Interviewer: What chemical problem does this site on the TIGR02266 family protein from a Deltaproteobacteria bacterium pose?

Designer: A binder has to cover exposed leucines while accommodating the charged side chains around them, across a helix and a neighbouring loop and strand. All structures and outcomes here come from computer prediction, not laboratory measurement.

Interviewer: The target sequence is: MPPPNPEDLRTGVRAPLRLRVDYERMNSFFADYTKNLSKGGTFIKTTRPLEIGARCQFSFTLPALSEPLVLEGEVTWQLSTDAARARNEDPGMGIRFLFKDAAAQRDFESLIEKMMEDSLGPDATRALLKRG

The starting nanobody, our first baseline, is: QVQLQESGGGLVQPGGSLRLSCAASGDISSLNPMGWYRQSPGKQRELVATIFSGGFTLHVYSVKGRFTISRENAKNAWYLQMNSLKPEDTGVYYCHAFRRGRPSSWGQGTQVTVSS

Structure prediction before any mutation:
Amino acid sequence: MPPPNPEDLRTGVRAPLRLRVDYERMNSFFADYTKNLSKGGTFIKTTRPLEIGARCQFSFTLPALSEPLVLEGEVTWQLSTDAARARNEDPGMGIRFLFKDAAAQRDFESLIEKMMEDSLGPDATRALLKRG
Amino acid sequence: QVQLQESGGGLVQPGGSLRLSCAASGDISSLNPMGWYRQSPGKQRELVATIFSGGFTLHVYSVKGRFTISRENAKNAWYLQMNSLKPEDTGVYYCHAFRRGRPSSWGQGTQVTVSS
Repeated sequence: MPPPNPEDLRTGVRAPLRLRVDYERMNSFFADYTKNLSKGGTFIKTTRPLEIGARCQFSFTLPALSEPLVLEGEVTWQLSTDAARARNEDPGMGIRFLFKDAAAQRDFESLIEKMMEDSLGPDATRALLKRG
Repeated sequence: QVQLQESGGGLVQPGGSLRLSCAASGDISSLNPMGWYRQSPGKQRELVATIFSGGFTLHVYSVKGRFTISRENAKNAWYLQMNSLKPEDTGVYYCHAFRRGRPSSWGQGTQVTVSS
């Protein structure tokens, strides 16, 4: 077996690995947020997952915003093609988002949740986020 | 509590510029993220731009390349530089701040009118 060599997705200053996720509608992003991103991670479908521990940068392009939302992430688990077939699931990798600190995480969550509230209304937003 | 006061609105011709200011006073700890919203006649208030505690900024597509949000930490103030103004930018502009564990705070608004 080749020795494991964790990939650093920020390889110097010139060419970090970037994973682009384009949303055509804000409600698709809100759905992904409530399912995955608010839990601190997401799943990427791929038959070629990165090594566990690999770092990457996500760029989420939203229709409402002129700048992408950029998050760092780390691969924390994989689901092989064989294991995925046995579970009737997609192969891929689990990603944990990395925030600089708790304040950065709160700022991100506050903005997204307000955008949800403005779009869906406070009652629907509260129900989706399971807030009191 | 927290008081947010906007200034800098006014009447301007299309293609003109305005700089809006928002000053915060009172219990101003934990005001992040901060932003600008606007309300056009007959419409609901909408996001224009926001700035995060780390300085990262976001703008809506309708103002891309024309508006810039900024913050001056020493004065507890933030700004919206509005260039290349269009009639559809007409509305009341509100500053807004998130507050940890409390309802967010709004200013009273400043009118921007862009007319040909």

With each chain numbered sequentially, how do they meet?

Designer: The binder's CDR loops and framework lie against the target helix around D107, L111 and K114. Binder residues 58 to 64 reach the target's P63 to L69 stretch.

Interviewer: The first variant changes the binder's T to Q at position 50 and F to I at position 52. What happens?

Designer: Predicted binding is much weaker. Both original CDR2 residues rest against target L111, with F52 also touching D107. The variant has no reliable pose, so neither mutation can be singled out.

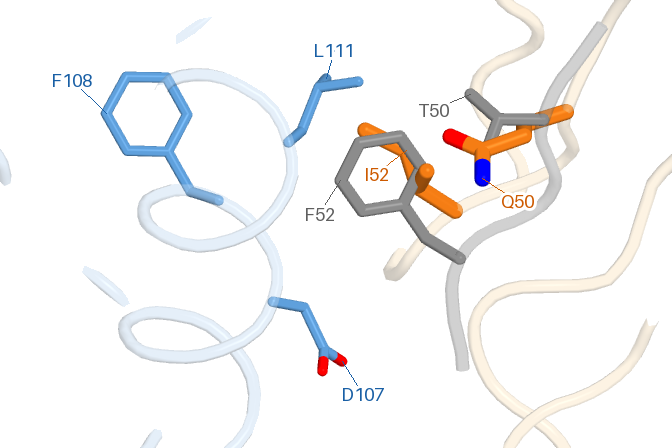
T to Q at 50 and F to I at 52 near target D107, F108 and L111, with old side chains gray, new ones orange and target residues blue. Only one of the repeated predictions is pictured each time, with dashes for its possible hydrogen bonds; some don't hold up in repeat predictions, and the text doesn't count them.

Interviewer: What about F to W at position 52 with S to R at position 53?

Designer: That ranks far lower, with its placement uncertain. S53 hydrogen-bonds to target D107 in the baseline. Arginine could pair with that acid, but two enlarged neighbours may not fit.

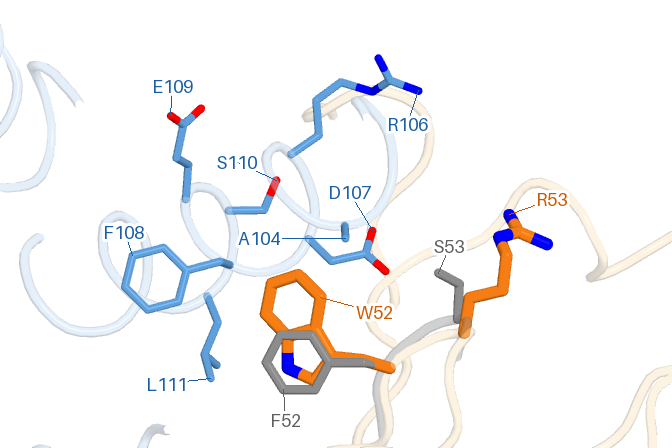
F to W at 52 and S to R at 53, overlaid on the baseline pose near target D107 and L111.

Interviewer: N to L at position 32, plus L to V at position 58?

Designer: The modelled interaction gets weaker, and no dependable pose emerges. N32 in CDR1 only grazes target D107, while L58 in CDR2 lies against E67 and L69. Valine may fall short of them.

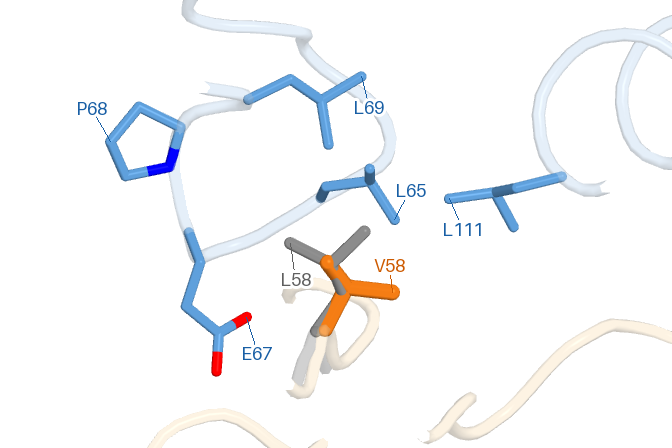
L to V at 58 beside target E67 and L69.

Interviewer: H to A at position 59 and H to E at position 96?

Designer: Predicted binding becomes far weaker. H59 hydrogen-bonds with target S66 and E67, and H96 in CDR3 touches K114. Alanine cannot make side-chain hydrogen bonds, and without a trustworthy pose, any pairing of glutamate with K114 is speculation.

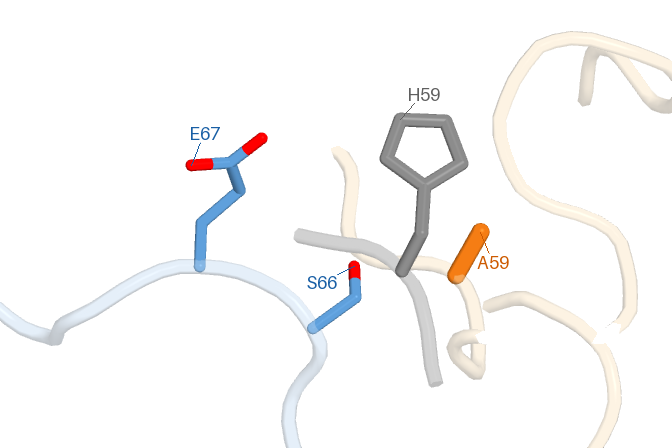
H to A at 59 beside target S66 and E67.

Interviewer: N to D at position 32 with P to M at position 33?

Designer: This variant ranks much lower and has no clear placement. Both baseline residues sit by target D107, so the new aspartate might be repelled, though replacing the rigid proline could also matter.

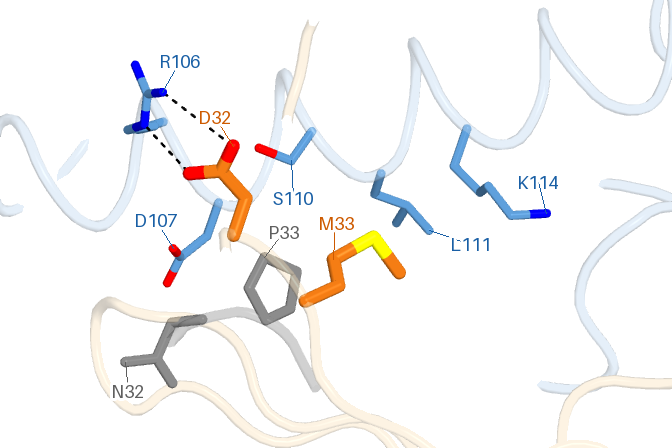
N to D at 32 and P to M at 33 near target D107, S110 and L111.

Interviewer: F to Q at position 98?

Designer: The modelled interaction gets much weaker. F98 in CDR3 covers target S110, L111 and K114. The new pose is unreliable, but polar glutamine probably replaces that broad nonpolar face poorly.

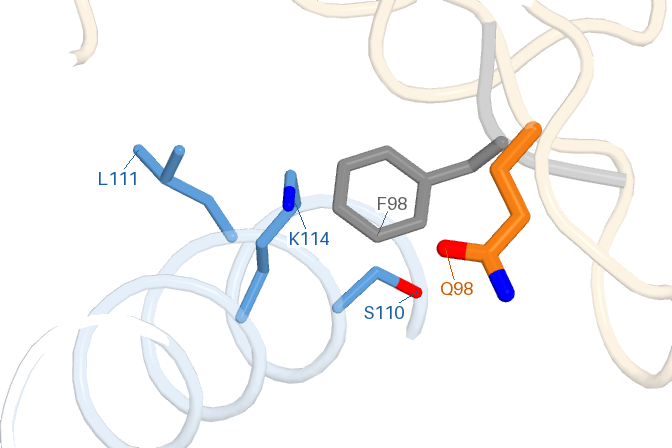
F to Q at 98, overlaid on the baseline pose near target S110, L111 and K114.

Interviewer: F to K at position 52?

Designer: It ranks far lower, with no settled pose. Although target D107 is close, the ring also covers L111, where a charge is probably costly.

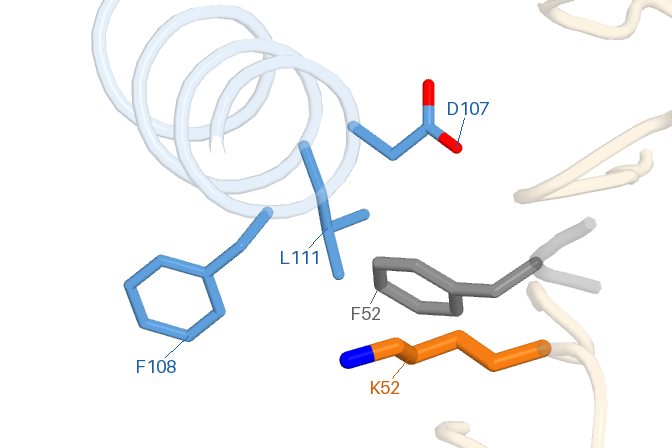
F to K at 52 near target D107, F108 and L111.

Interviewer: G to S at position 54 and F to K at position 56?

Designer: Predicted binding is weaker, and the pose is doubtful. G54 has no lasting target contact and F56 only brushes P68, so contacts explain little. The CDR2 turn may need glycine's flexibility.

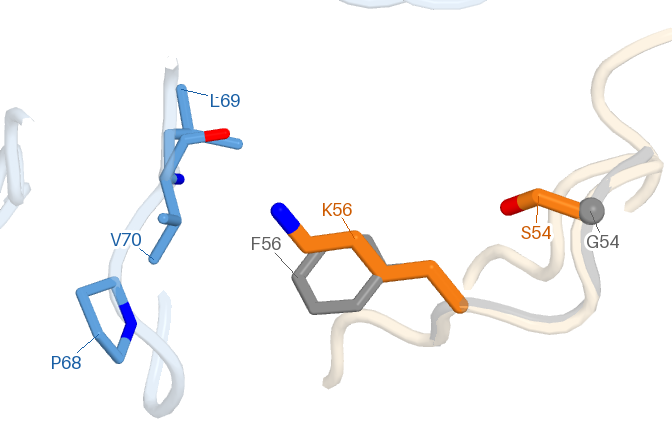
G to S at 54 and F to K at 56, overlaid on the baseline pose near target P68, L69 and V70.

Interviewer: And T to Q at position 50 alone?

Designer: It ranks lower. Threonine sits against target L111, whereas glutamine just skims L111 and K114. The binder shifts, gaining hydrogen bonds to S110 and K114, but its P33 leaves D107 and its L58 leaves E67 and L69. The longer side chain seems to disturb the fit.

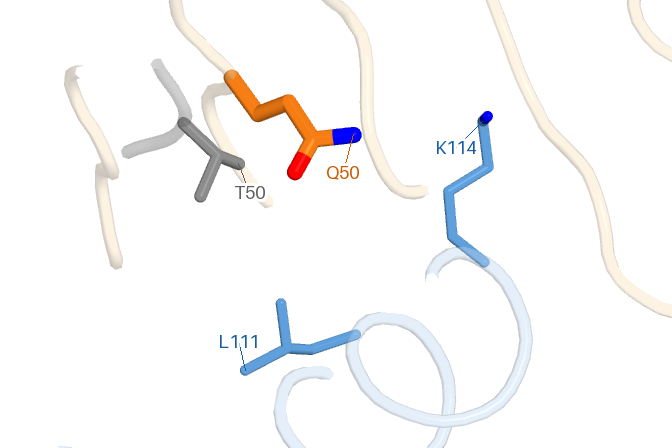
T to Q at 50 beside target L111 and K114.

Interviewer: F to Y at position 56?

Designer: The modelled interaction gets stronger, making this the baseline. Tyrosine turns a glancing contact into a hydrogen bond with the backbone of target P68. That plausibly outweighs binder Y61 losing touch with target L65.

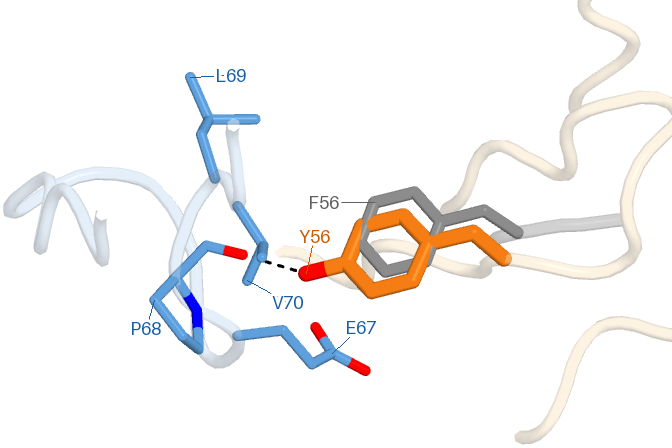
F to Y at 56 beside target E67, P68 and L69.

Interviewer: N to I at position 32 with S to T at position 53?

Designer: Predicted binding is much weaker, with no credible pose. In this baseline N32 hydrogen-bonds to target D107, while S53 has no consistent contact. Isoleucine cannot supply that side-chain bond, which may contribute.

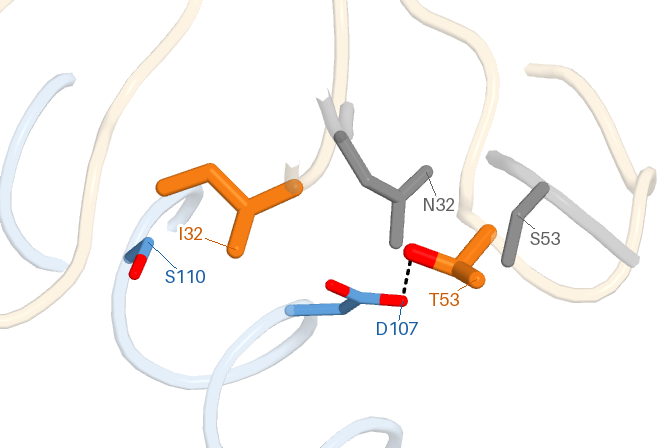
N to I at 32 and S to T at 53 near target D107 and S110.

Interviewer: L to F at position 58?

Designer: The variant ranks far lower. Leucine here nestles against target L65 and L69. A ring suits that chemistry but may be too bulky in this setting, and the pose is too uncertain to tell.

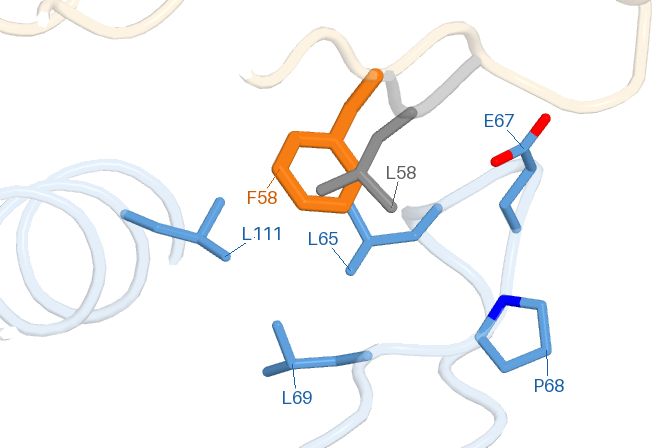
L to F at 58 near target L65, L69 and L111.

Interviewer: P to L at position 33?

Designer: Again the modelled interaction gets far weaker, with placement unresolved. Proline rests on target D107, and leucine may not fit this baseline's arrangement.

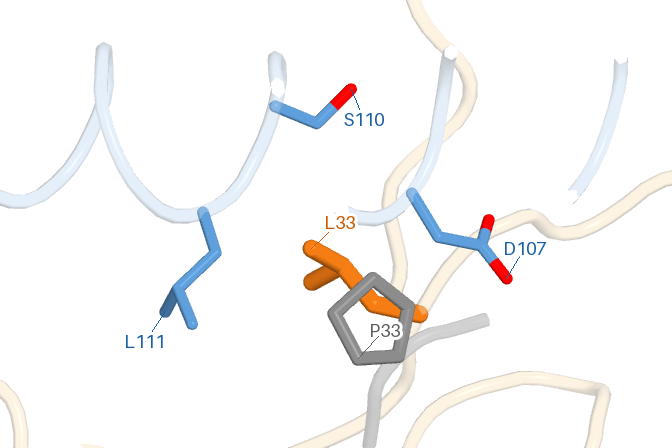
P to L at 33 near target D107, S110 and L111.

Interviewer: F to L at position 52 with Y to P at position 56?

Designer: Predicted binding is stronger, and both mutations enter the baseline. F52 touches target D107, F108 and L111, while leucine keeps only L111. Proline gives up the bond to P68. Binder S53 regains its hydrogen bond to D107 as N32 loses its own. CDR2 may sit better, but the credit cannot be divided.

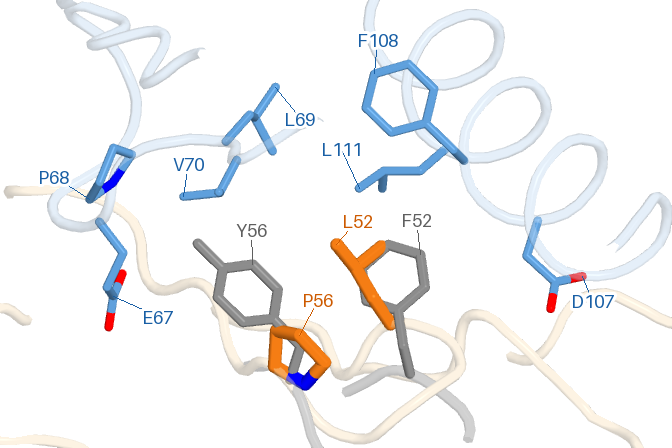
F to L at 52 and Y to P at 56 near target P68, D107, F108 and L111.

Interviewer: P to I at position 33 and F to V at position 98?

Designer: That ranks much lower. Isoleucine trades proline's contact with target D107 for S110 and L111, but valine loses the ring's hold on S110, L111 and K114. That loss may dominate, despite a new hydrogen bond from binder Y37 to target D118.

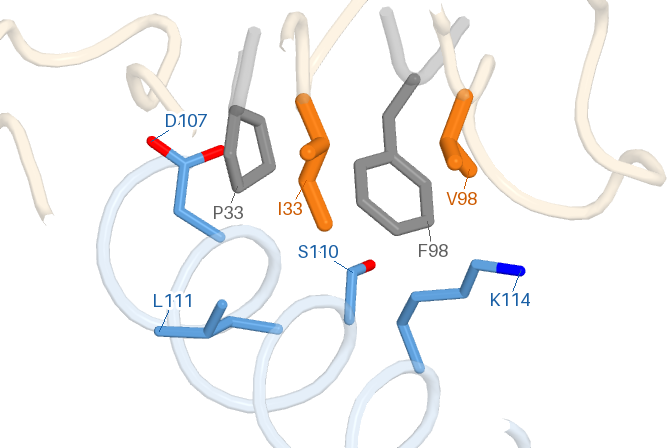
P to I at 33 and F to V at 98 near target D107, S110, L111 and K114.

Interviewer: P to L at position 33 together with L to F at position 58?

Designer: The modelled interaction gets stronger, giving a new baseline. L33 leaves target D107 for S110, L111 and K114. F58 keeps E67 and L69 and adds L65 and L111, bridging to the helix. Binder N32 and Y37 gain hydrogen bonds to D107 and D118, while T50 leaves L111. Each mutation ranks far lower alone on the previous baseline, so they may need each other, the changes at 52 and 56, or both.

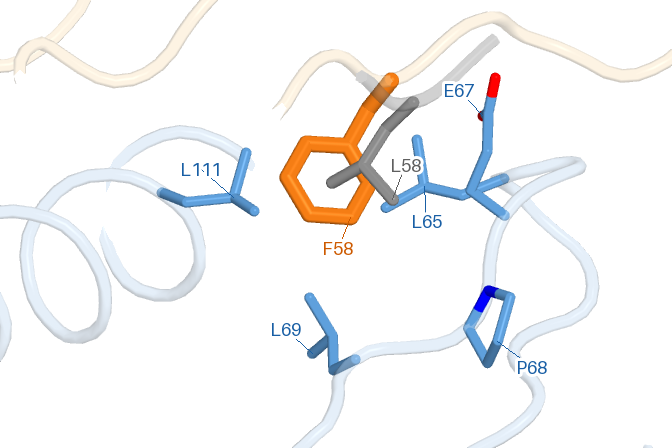
L to F at 58 among target L65, E67, L69 and L111.

Interviewer: F to L at position 58 with R to G at position 102?

Designer: Predicted binding is weaker, so the baseline stays. Leucine retains target L65, L69 and L111 but loses E67. Position 102 in CDR3 stays clear of the target either way. Reduced packing is plausible, though glycine could also loosen the loop.

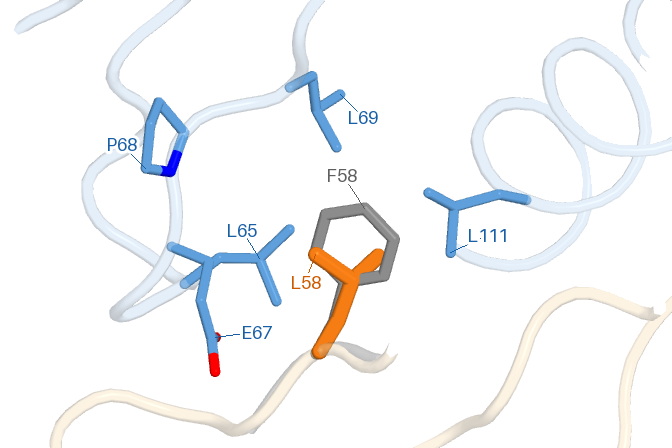
F to L at 58 among target L65, E67, L69 and L111.

Interviewer: Which design comes out best overall?

Designer: The one carrying L33, L52, P56 and F58, which ranks far higher than the start and has a confidently predicted interface.

Its sequence is: QVQLQESGGGLVQPGGSLRLSCAASGDISSLNLMGWYRQSPGKQRELVATILSGGPTFHVYSVKGRFTISRENAKNAWYLQMNSLKPEDTGVYYCHAFRRGRPSSWGQGTQVTVSS

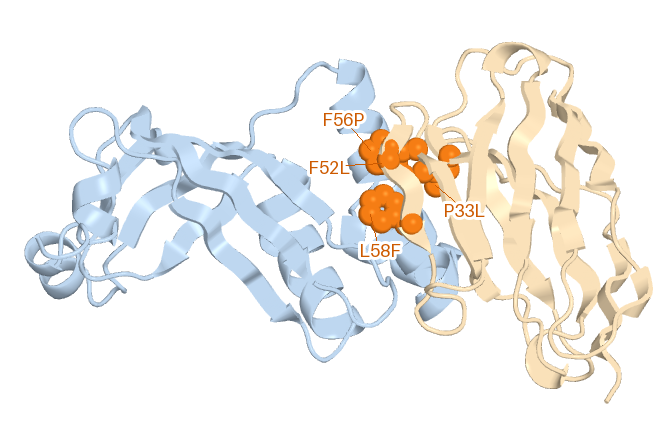
The final complex, with the target pale blue, the binder pale orange and side chains that differ from the start as orange spheres.

Interviewer: What does this target want from a binder?

Designer: The predictions favor nonpolar side chains around target L111, here binder L33, L52 and F58, with F58 also reaching L65 and L69, and an aromatic residue at 98 against the helix. Around that core they favor polar partners: binder N32, S53 and the G54 backbone for target D107, H59 for S66 and E67, Y37 for D118, and R100 for salt bridges with E109 and E113. They disfavor lysine at 52, glutamine at 50 or 98, and added bulk at 33 or 58 without regard to the surrounding residues.